# Reading an antibody interface with a nickel superoxide dismutase maturation protease

The target, nickel-type superoxide dismutase maturation protease from Actinomycetota (possibly one domain of it): MSRFGTVRVSGQSMAPTFNDGDWLLVWYSSRMQIRVGQLVVLRRPLDSRAEAASLFIKRIAGITGAFITVHGDNKDASTDSRQWGDIPREEIIGRVIGRYHRGKVSE

The starting antibody Fv: VH: EVQLVESGGGLVQPGRSLRLSCTASGFTLSLYFMSWVRQAPGKGLEWVADIFNNEWLNHTEYAESVKGRFTISRDDSKSIVYLQMNSLRTEDTALYYCTRGGVHILDGGVEGGYDPPVWGKGTTVTVSS VL: DIQMTQSPSSVSASVGDRVTITCRASQSVSLVLNWYQQKPGKAPKLLIYAASDRASGVPSRFSGSGSGTDFTLTISSLQPEDFASYFCQQGYLNPVTFGGGTKVEME

The two are predicted to dock like this:
């Protein structure tokens, strides 16, 4: 089972790779081979007010068995494994194929 | 104002064809997934077809019940989405909605959001002998 | 295809009642689950997206919960305008699929 989807980037965690307002094509799949360096869509279990923000875009920085290390490309603006530690690989629900529309922010 | 207006429905005999049109206004059509969703009288909603942005992927998907008979297409320059319905059957009788797909707003740790789907008012297709 | 099984198919209730509607997916849809309200002759109106987030202008008496396969829509105190049909919809994997609907009607 798989699906192409669209997402719009909010925030600076992936800058300059992806900037606020960019539109990305993503690939959701229940079966996915992962590699270090891939851009992924994550579902993280968050509580209360953050439930809508439980979906994230990050880059895989490491794979150790059932766990992965993920980073935003903009270290200074990203909350990621540098704060969370390694996360379960089951939190990967898709991967980014690419940007198809740039937002208004200059590169 | 964002609007979707469907047209082209009507009463037809089984085995005939119809083409539905969906005229979009108030937004940049080329950025969005567009879909047709139908609702038979007294029944639930059924997804019919998707068309994605042609410049990136040129991808279409169809419900199994319509595959091979229906074709979704788009003309972004005219802001129109089409559904060509061939070999119509009585079970295709429904109210047909054009929809603009929802878009998740994602990032690493900022509040996300959802730009919700937009629905048209629908156009009725009745397939009856 | 991901089947969305919705229950009950109908419920008779009075103004002020708490109404609970459930939706079960045949496989995980993560948090990519919407709830719609539909009144006769009208297009569906989005109530809840991402399983638990209220769409703009939706009263706080509507709440959603769940993740993965089991989801719930709750109306905490039914109002006269809430007699309608309610549908869940997954948008995680193709094809997009809907629950069979729940008609909430006056007792």
């Amino acid at each position: 089972m798989s699906r192409f989807g669209t997402v719009r980037v909010s925030g600076q965690s992936m800058a300059p790779t992806f900037n606020d307002g960019d539109w990305l094509l993503v690939w959701y799949s229940s079966r996915m081979q992962i590699r270090v360096g891939q851009l992924v869509v994550l579902r993280r279990p968050l509580d209360s007010r953050a439930e809508a923000a439980s979906l994230f875009i990050k880059r895989i920085a490491g794979i150790t068995g059932a766990f992965i290390t993920v980073h935003g490309d903009n270290k200074d603006a990203s909350t990621d494994s540098r704060q969370w530690g390694d996360i379960p690989r089951e939190e990967i629900i898709g991967r980014v194929i690419g940007r198809y529309h740039r937002g208004k922010v200059s590169e | 104002e964002v609007q979707l207006v469907e047209s082209g429905g009507g009463l037809v005999q089984p085995g005939r064809s119809l083409r539905l049109s969906c005229t979009a206004s108030g937004f940049t059509l080329s950025l969005y997934f567009m879909s047709w969703v139908r609702q038979a009288p007294g029944k639930g909603l059924e997804w019919v077809a998707d068309i994605f942005n042609n410049e990136w992927l040129n991808h279409t998907e169809y419900a199994e019940s319509v595959k091979g008979r229906f074709t979704i297409s788009r003309d972004d320059s005219k802001s129109i989405v089409y559904l060509q319905m061939n070999s119509l059957r009585t079970e295709d009788t429904a109210l047909y909605y054009c929809t603009r797909g929802g878009v998740h707003i994602l990032d690493g740790g900022v509040e996300g959001g959802y730009d919700p789907p937009v629905w048209g008012k629908g156009t009725t297709v009745t397939v009856s002998s | 295809d991901i089947q969305m099984t919705q229950s009950p198919s109908s419920v008779s209730a009075s103004v002020g009642d708490r109404v609970t509607i459930t939706c079960r997916a045949s496989q995980s849809v993560s948090l990519v689950l919407n709830w719609y309200q539909q009144k006769p002759g009208k297009a569906p109106k989005l109530l809840i997206y991402a399983a638990s987030d209220r769409a703009s202008g939706v009263p706080s008496r509507f709440s959603g919960s769940g993740s993965g396969t089991d989801f719930t829509l709750t109306i905490s105190s039914l109002q006269p305008e809430d007699f309608a049909s309610y549908f869940c919809q997954q948008g995680y994997l193709n094809p997009v699929t809907f629950g069979g609907g729940t008609k909430v009607e006056m007792e």

HC and LC mark the binder's heavy and light chains, and unprefixed residues belong to the target. Numbering is sequential along each chain. All structures and binding effects here are computed, and none is measured.

At the site, CDR-H3 pairs its backbone with target R8 and S10 and rests hydrophobic side chains against V7, W23, L55 and I57. The other HC loops cover F4, L25 and Y100, while the LC meets the target's N-terminus, Y28 and R43. Each candidate is built on and compared with the running best, initially this Fv.

## HC D115W/LC D53W

What happens when two aspartates become tryptophans? Predicted affinity decreases sharply. Beforehand, HC D115 in CDR-H3 forms a salt bridge with R8, and LC D53 in CDR-L2 touches A52. The candidate cannot be placed reliably on the target, so lost charge and added bulk are only possible causes.

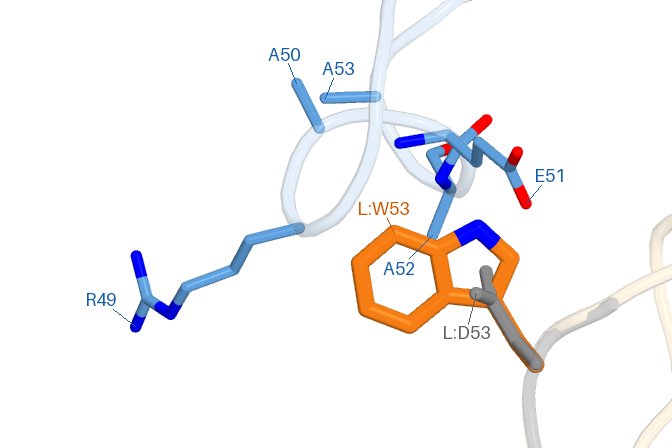
LC D53W near target E51 and A52, with the old side chain gray, the new one orange and target residues blue. Only one of the repeated predictions is pictured each time, with dashes for its possible hydrogen bonds; only those that persist from model to model count as bonds in the text.

## HC G109M/LC Y92L

How do methionine in CDR-H3 and leucine in CDR-L3 fare? Together they are predicted to weaken binding. HC G109 originally grazes F56, while LC Y92 lies against Y28 and I93. The new arrangement is uncertain, but losing either glycine's flexibility or tyrosine's broad ring could matter.

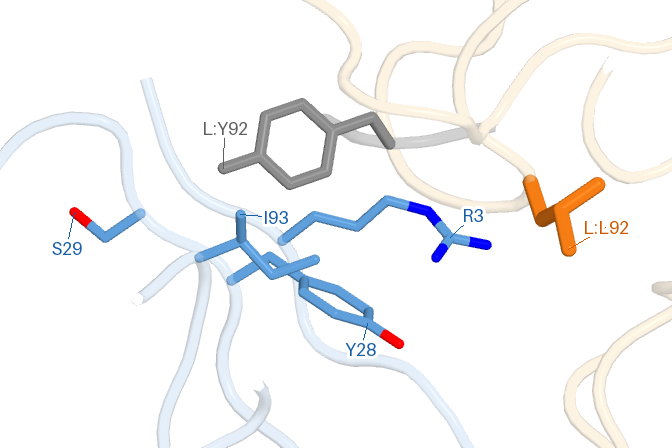
LC Y92L with target R3, Y28, S29 and I93.

## HC D107H

What does histidine do at this CDR-H3 position? Computed binding goes down. It keeps aspartate's contact with S10 but loses the hydrogen bond to S13. A salt bridge gained between LC D53 and R43 apparently cannot compensate, suggesting that the small carboxylate is a better partner for the serine.

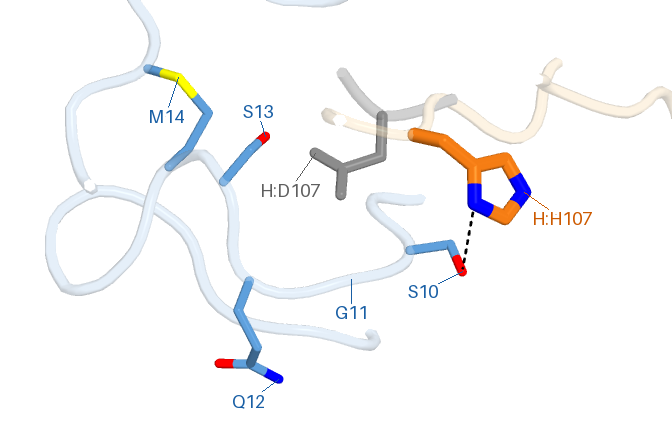
HC D107H beside target S10 through M14.

## HC G108L/D115E

What follows from enlarging two CDR-H3 residues? The pair is predicted to be neutral and is not kept. The backbone hydrogen bond from HC G108 to S13 and the salt bridge from HC D115 to R8 disappear, and neither replacement finds a stable partner. The binder also sits differently, so this says little about those bonds in the original arrangement.

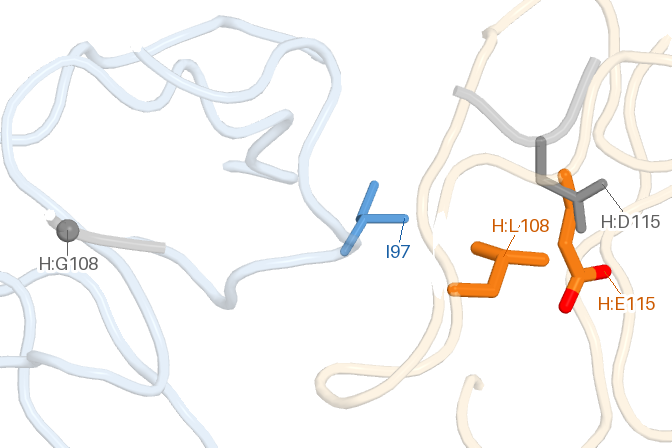
HC G108L/D115E with target I97.

## HC H104M/LC L93S

How does binding respond to methionine in CDR-H3 and serine in CDR-L3? Predicted affinity holds about level, and the running best stands. HC M104 retains the backbone pairing with R8 and contact with L55, adding V7 and I93. LC S93 gives up leucine's contact with S2 but hydrogen-bonds to the M1 backbone. Further hydrogen bonds appear elsewhere, to L55 and R43, without an evident net gain.

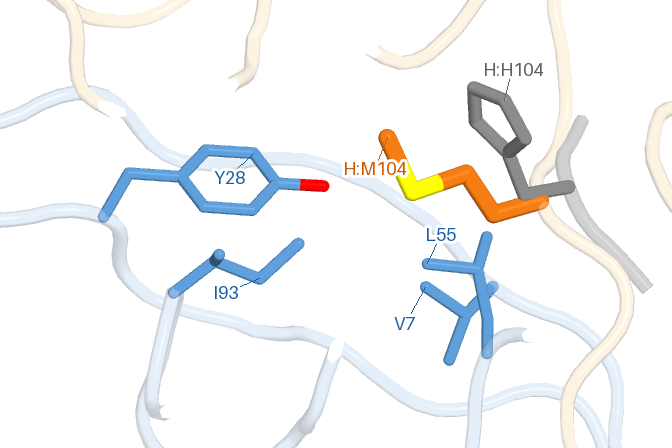
HC H104M among target V7, Y28, L55 and I93.

## HC V103R/LC Y92R

What if both CDR3 loops receive an arginine? This is predicted to be strongly deleterious. HC V103 normally nestles against V7, R8 and W23, and LC Y92 against Y28 and I93. No dependable placement emerges, but long, charged side chains plausibly suit these largely hydrophobic patches poorly.

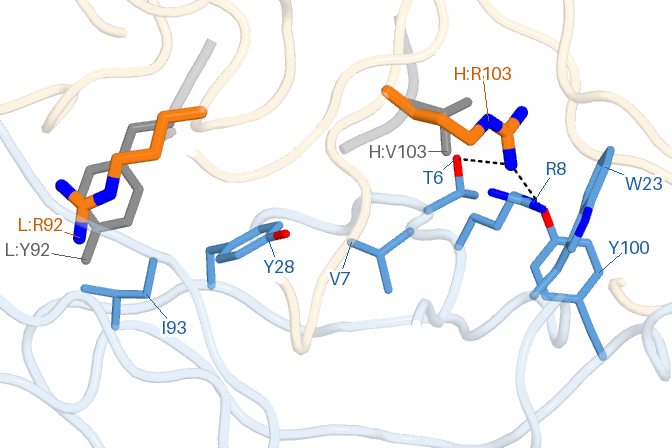
HC V103R/LC Y92R with target V7, R8, W23, Y28 and I93.

## LC D53M

What is the effect of trading this CDR-L2 charge for methionine? Computed binding is essentially unchanged, and the mutation is set aside. Contact with A52 fades while HC V110 picks up L46, suggesting that the aspartate contributes little in this design.

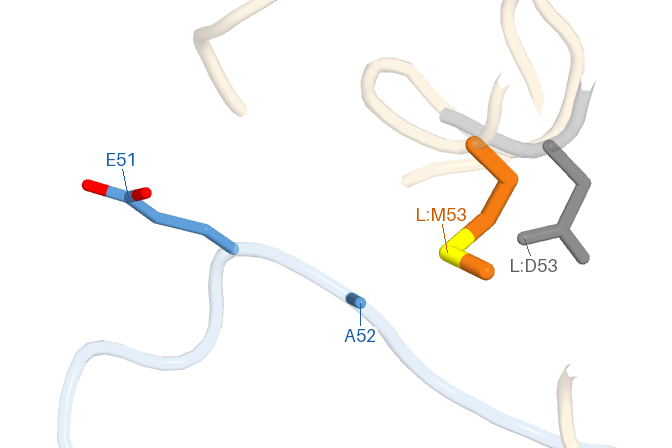
LC D53M near target E51 and A52.

## HC G101D/V110K

What comes of adding opposite charges to CDR-H3? Predicted affinity increases greatly, making this the running best. HC G101 has no lasting target contact, whereas aspartate forms a salt bridge with R3. HC V110 only brushes A53, and lysine finds no steady partner here. The salt bridge is the likelier explanation, although neither mutation is tested alone.

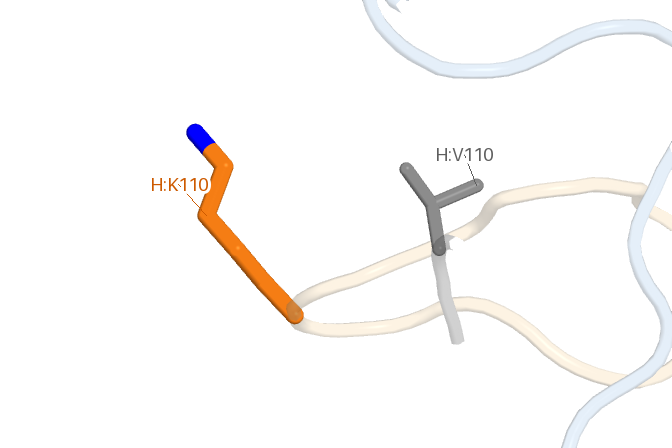
HC V110K, with no target residue close enough to be drawn.

## LC L31F

How does an aromatic ring compare with leucine in CDR-L1? It is predicted to strengthen binding and is carried forward. Both side chains lean on R43, so a change of partner does not explain the gain. A flat ring may offer arginine a broader surface or a cation–π interaction.

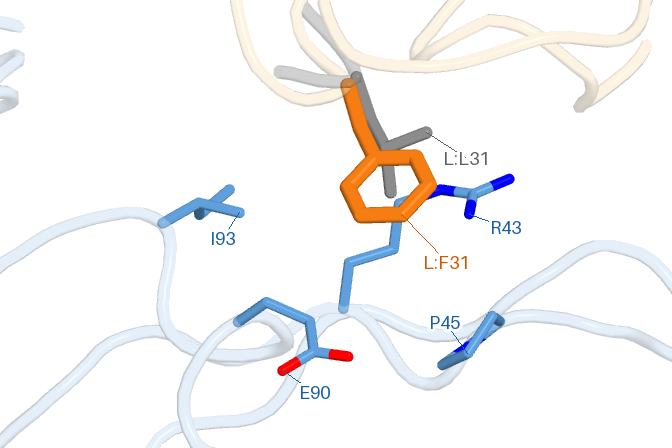
LC L31F with target R43, P45, E90 and I93.

## HC E111Y/LC A50E

What happens with tyrosine in CDR-H3 and glutamate in CDR-L2? The pair is expected to hurt binding. HC Y111 reaches L46 and A52, where glutamate only skims A52, and LC E50 replaces alanine's backbone hydrogen bond to R43 with a salt bridge. However, R43 loses its bonds to LC S52 and LC D53, and HC V103 loses contact with R8. The new carboxylate may displace existing partners of R43.

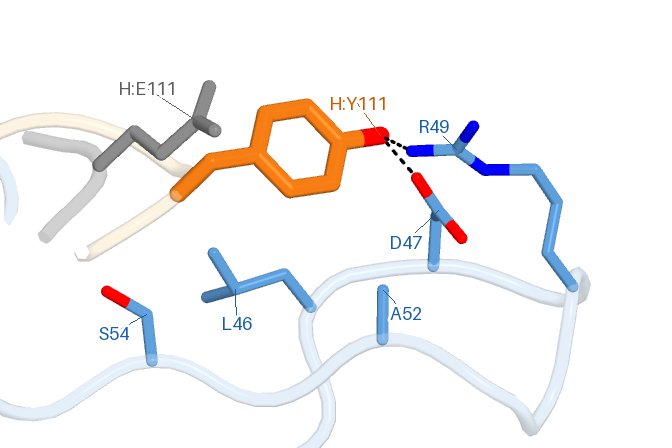
HC E111Y near target L46, R49 and A52.

## HC L31G/V103I

What results from removing a CDR-H1 side chain and enlarging one in CDR-H3? Computed binding goes down steeply. In the running best, HC L31 touches W23 and H101 and bonds through its backbone to Y100, while HC V103 meets V7, R8 and W23. The candidate's position is unresolved, but either mutation could disturb the fit around W23.

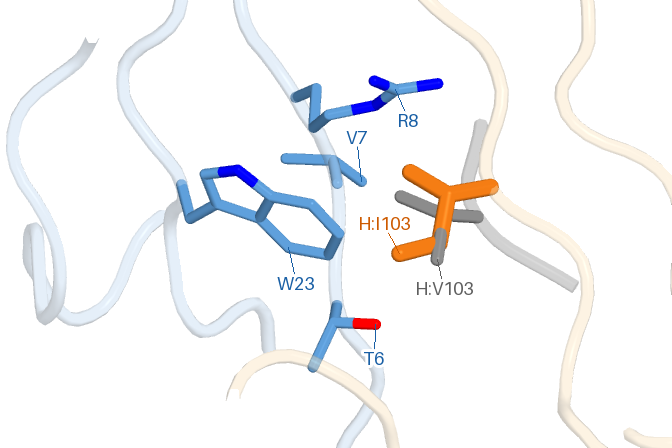
HC V103I with target T6, V7, R8 and W23.

## LC D53Y

How does tyrosine fare in CDR-L2? It is predicted to be neutral, so aspartate stays. By now LC D53 forms a salt bridge with R43 and a hydrogen bond to the A53 backbone. Tyrosine instead lies against R43, L46, A53 and S54 and bonds to the R44 backbone. Other hydrogen bonds form, while LC G91 loses its bond to R3. The gains and losses seem to cancel.

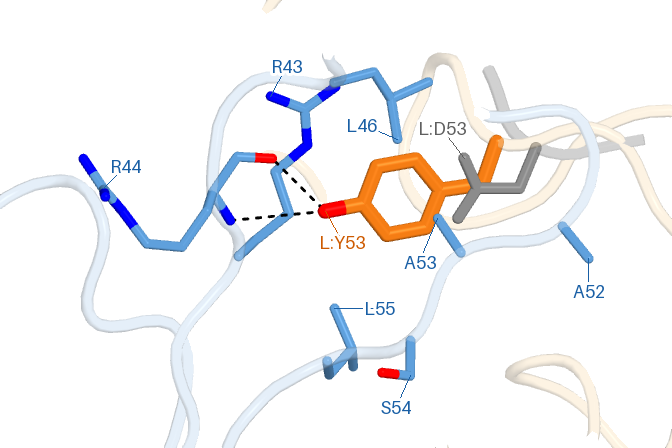
LC D53Y among target R43, R44, L46, A53 and S54.

## HC L106P/D115A

What do proline and alanine do to CDR-H3? They are predicted to weaken binding severely. HC P106 keeps much of leucine's hydrophobic contact but loses V41 and the backbone pairing with R8 and S10. HC A115 drops the R8 salt bridge, and the bridge from LC D53 to R43 also goes. Proline lacks a backbone NH and probably disrupts the pairing, though its share of the damage is not isolated.

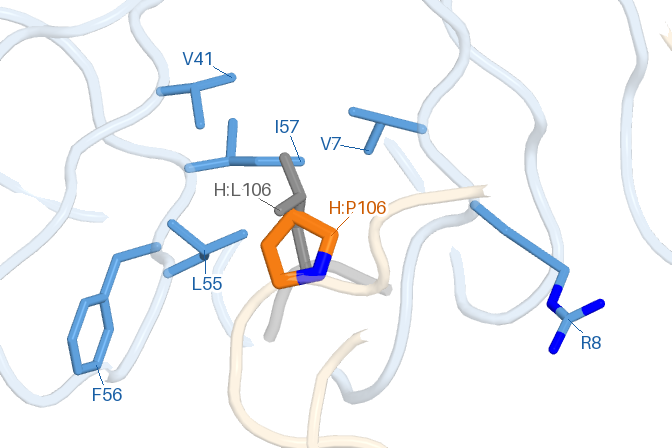
HC L106P with target V7, R8, V41, L55 and I57.

## HC L31N/LC N94R

What about asparagine in CDR-H1 with arginine in CDR-L3? Predicted affinity falls far below that of the running best. HC L31 ordinarily covers W23 and H101, and LC N94 pairs with the S2 backbone while touching R3. The new contacts cannot be assigned with confidence. Reduced hydrophobic cover or repulsion from R3 could be responsible.

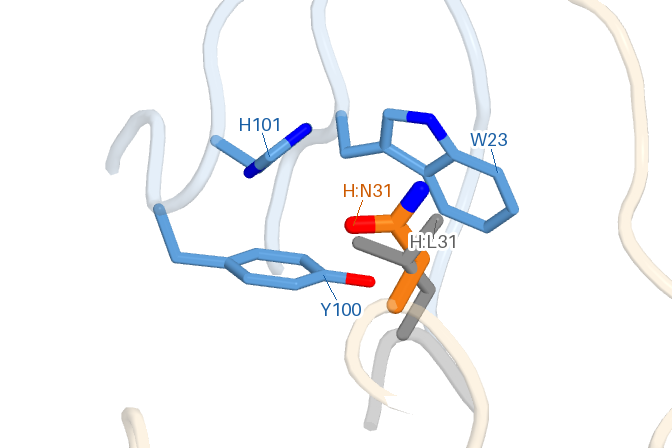
HC L31N beside target W23, Y100 and H101.

## HC G108R/LC Q27V

How do arginine in CDR-H3 and valine in CDR-L1 affect binding? The pair is predicted to be beneficial and becomes the running best. HC G108 only grazes S10 and S13, whereas arginine rests against S10, despite the nearby positive charge of R8. LC V27 loses glutamine's faint contact with M1. Elsewhere, hydrogen bonds form from HC D107 to I57, HC K110 to A52 and LC D53 to S54. The benefit may come from the loops resettling, and neither mutation can be credited alone.

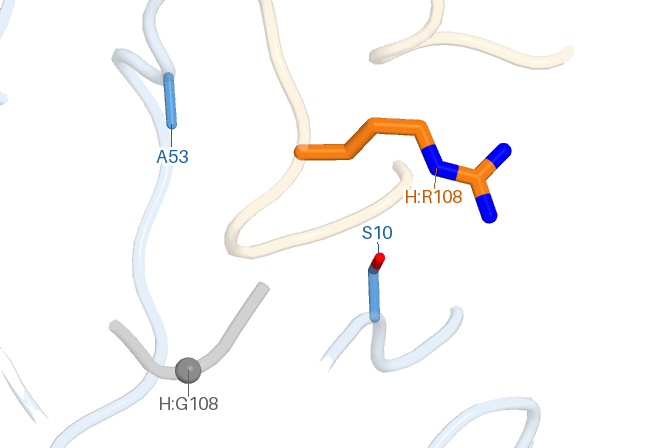
HC G108R with target S10 and A53.

## LC Y49M/Y92L

What happens when two LC tyrosines give way to methionine and leucine? The pair is expected to hurt binding badly, and the running best stands. LC Y49, in the framework, only brushes L55, and methionine makes no lasting target contact. LC Y92 in CDR-L3 lies against Y28 and S29 and hydrogen-bonds to the S29 backbone, whereas leucine keeps only Y28. The hydrogen bonds from HC K110 to A52 and LC D53 to S54 also disappear, as does the contact of LC L93 with S30. Every candidate that replaces LC Y92 loses predicted affinity, which suggests that this tyrosine matters, although it is never mutated alone.

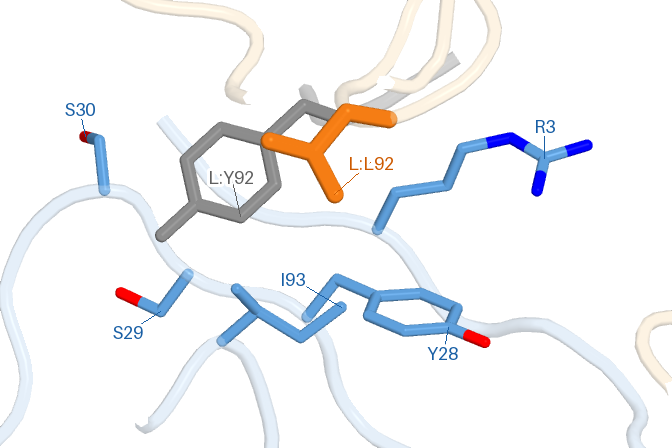
LC Y92L with target R3, Y28, S29, S30 and I93.

## The overall best and what the target favors

The best design carries HC G101D/G108R/V110K and LC Q27V/L31F, and its predicted binding is far stronger than that of the starting Fv.

Its sequence: VH: EVQLVESGGGLVQPGRSLRLSCTASGFTLSLYFMSWVRQAPGKGLEWVADIFNNEWLNHTEYAESVKGRFTISRDDSKSIVYLQMNSLRTEDTALYYCTRDGVHILDRGKEGGYDPPVWGKGTTVTVSS VL: DIQMTQSPSSVSASVGDRVTITCRASVSVSFVLNWYQQKPGKAPKLLIYAASDRASGVPSRFSGSGSGTDFTLTISSLQPEDFASYFCQQGYLNPVTFGGGTKVEME

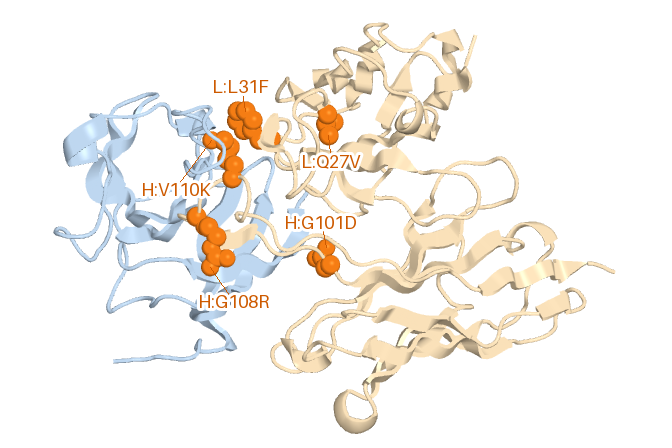
The whole final complex, with the target pale blue, the binder pale orange and side chains that differ from the start as orange spheres.

The predictions favor a CDR-H3 that pairs its backbone with target R8 and S10 through HC 104 and HC 106, with leucine at HC 106 against V7, V41, L55 and I57. They favor aspartate at HC 107 for S13 and, less certainly, at HC 101 for R3. Target R43 is best served by phenylalanine at LC 31 alongside its polar partners in CDR-L2, although LC 53 tolerates methionine or tyrosine. In the final model, HC K110 also hydrogen-bonds to the backbone of the target loop from D47 to A52.

Paired mutations suggest keeping HC L31 and HC V103 around W23, LC Y92 against Y28 and S29, and LC N94 beside S2 and R3. With the same caution, the predictions argue against proline in the paired backbone, charges on the hydrophobic patches, a tiny or polar residue at HC 31, a nonacidic one at HC 115, and an extra carboxylate crowding R43.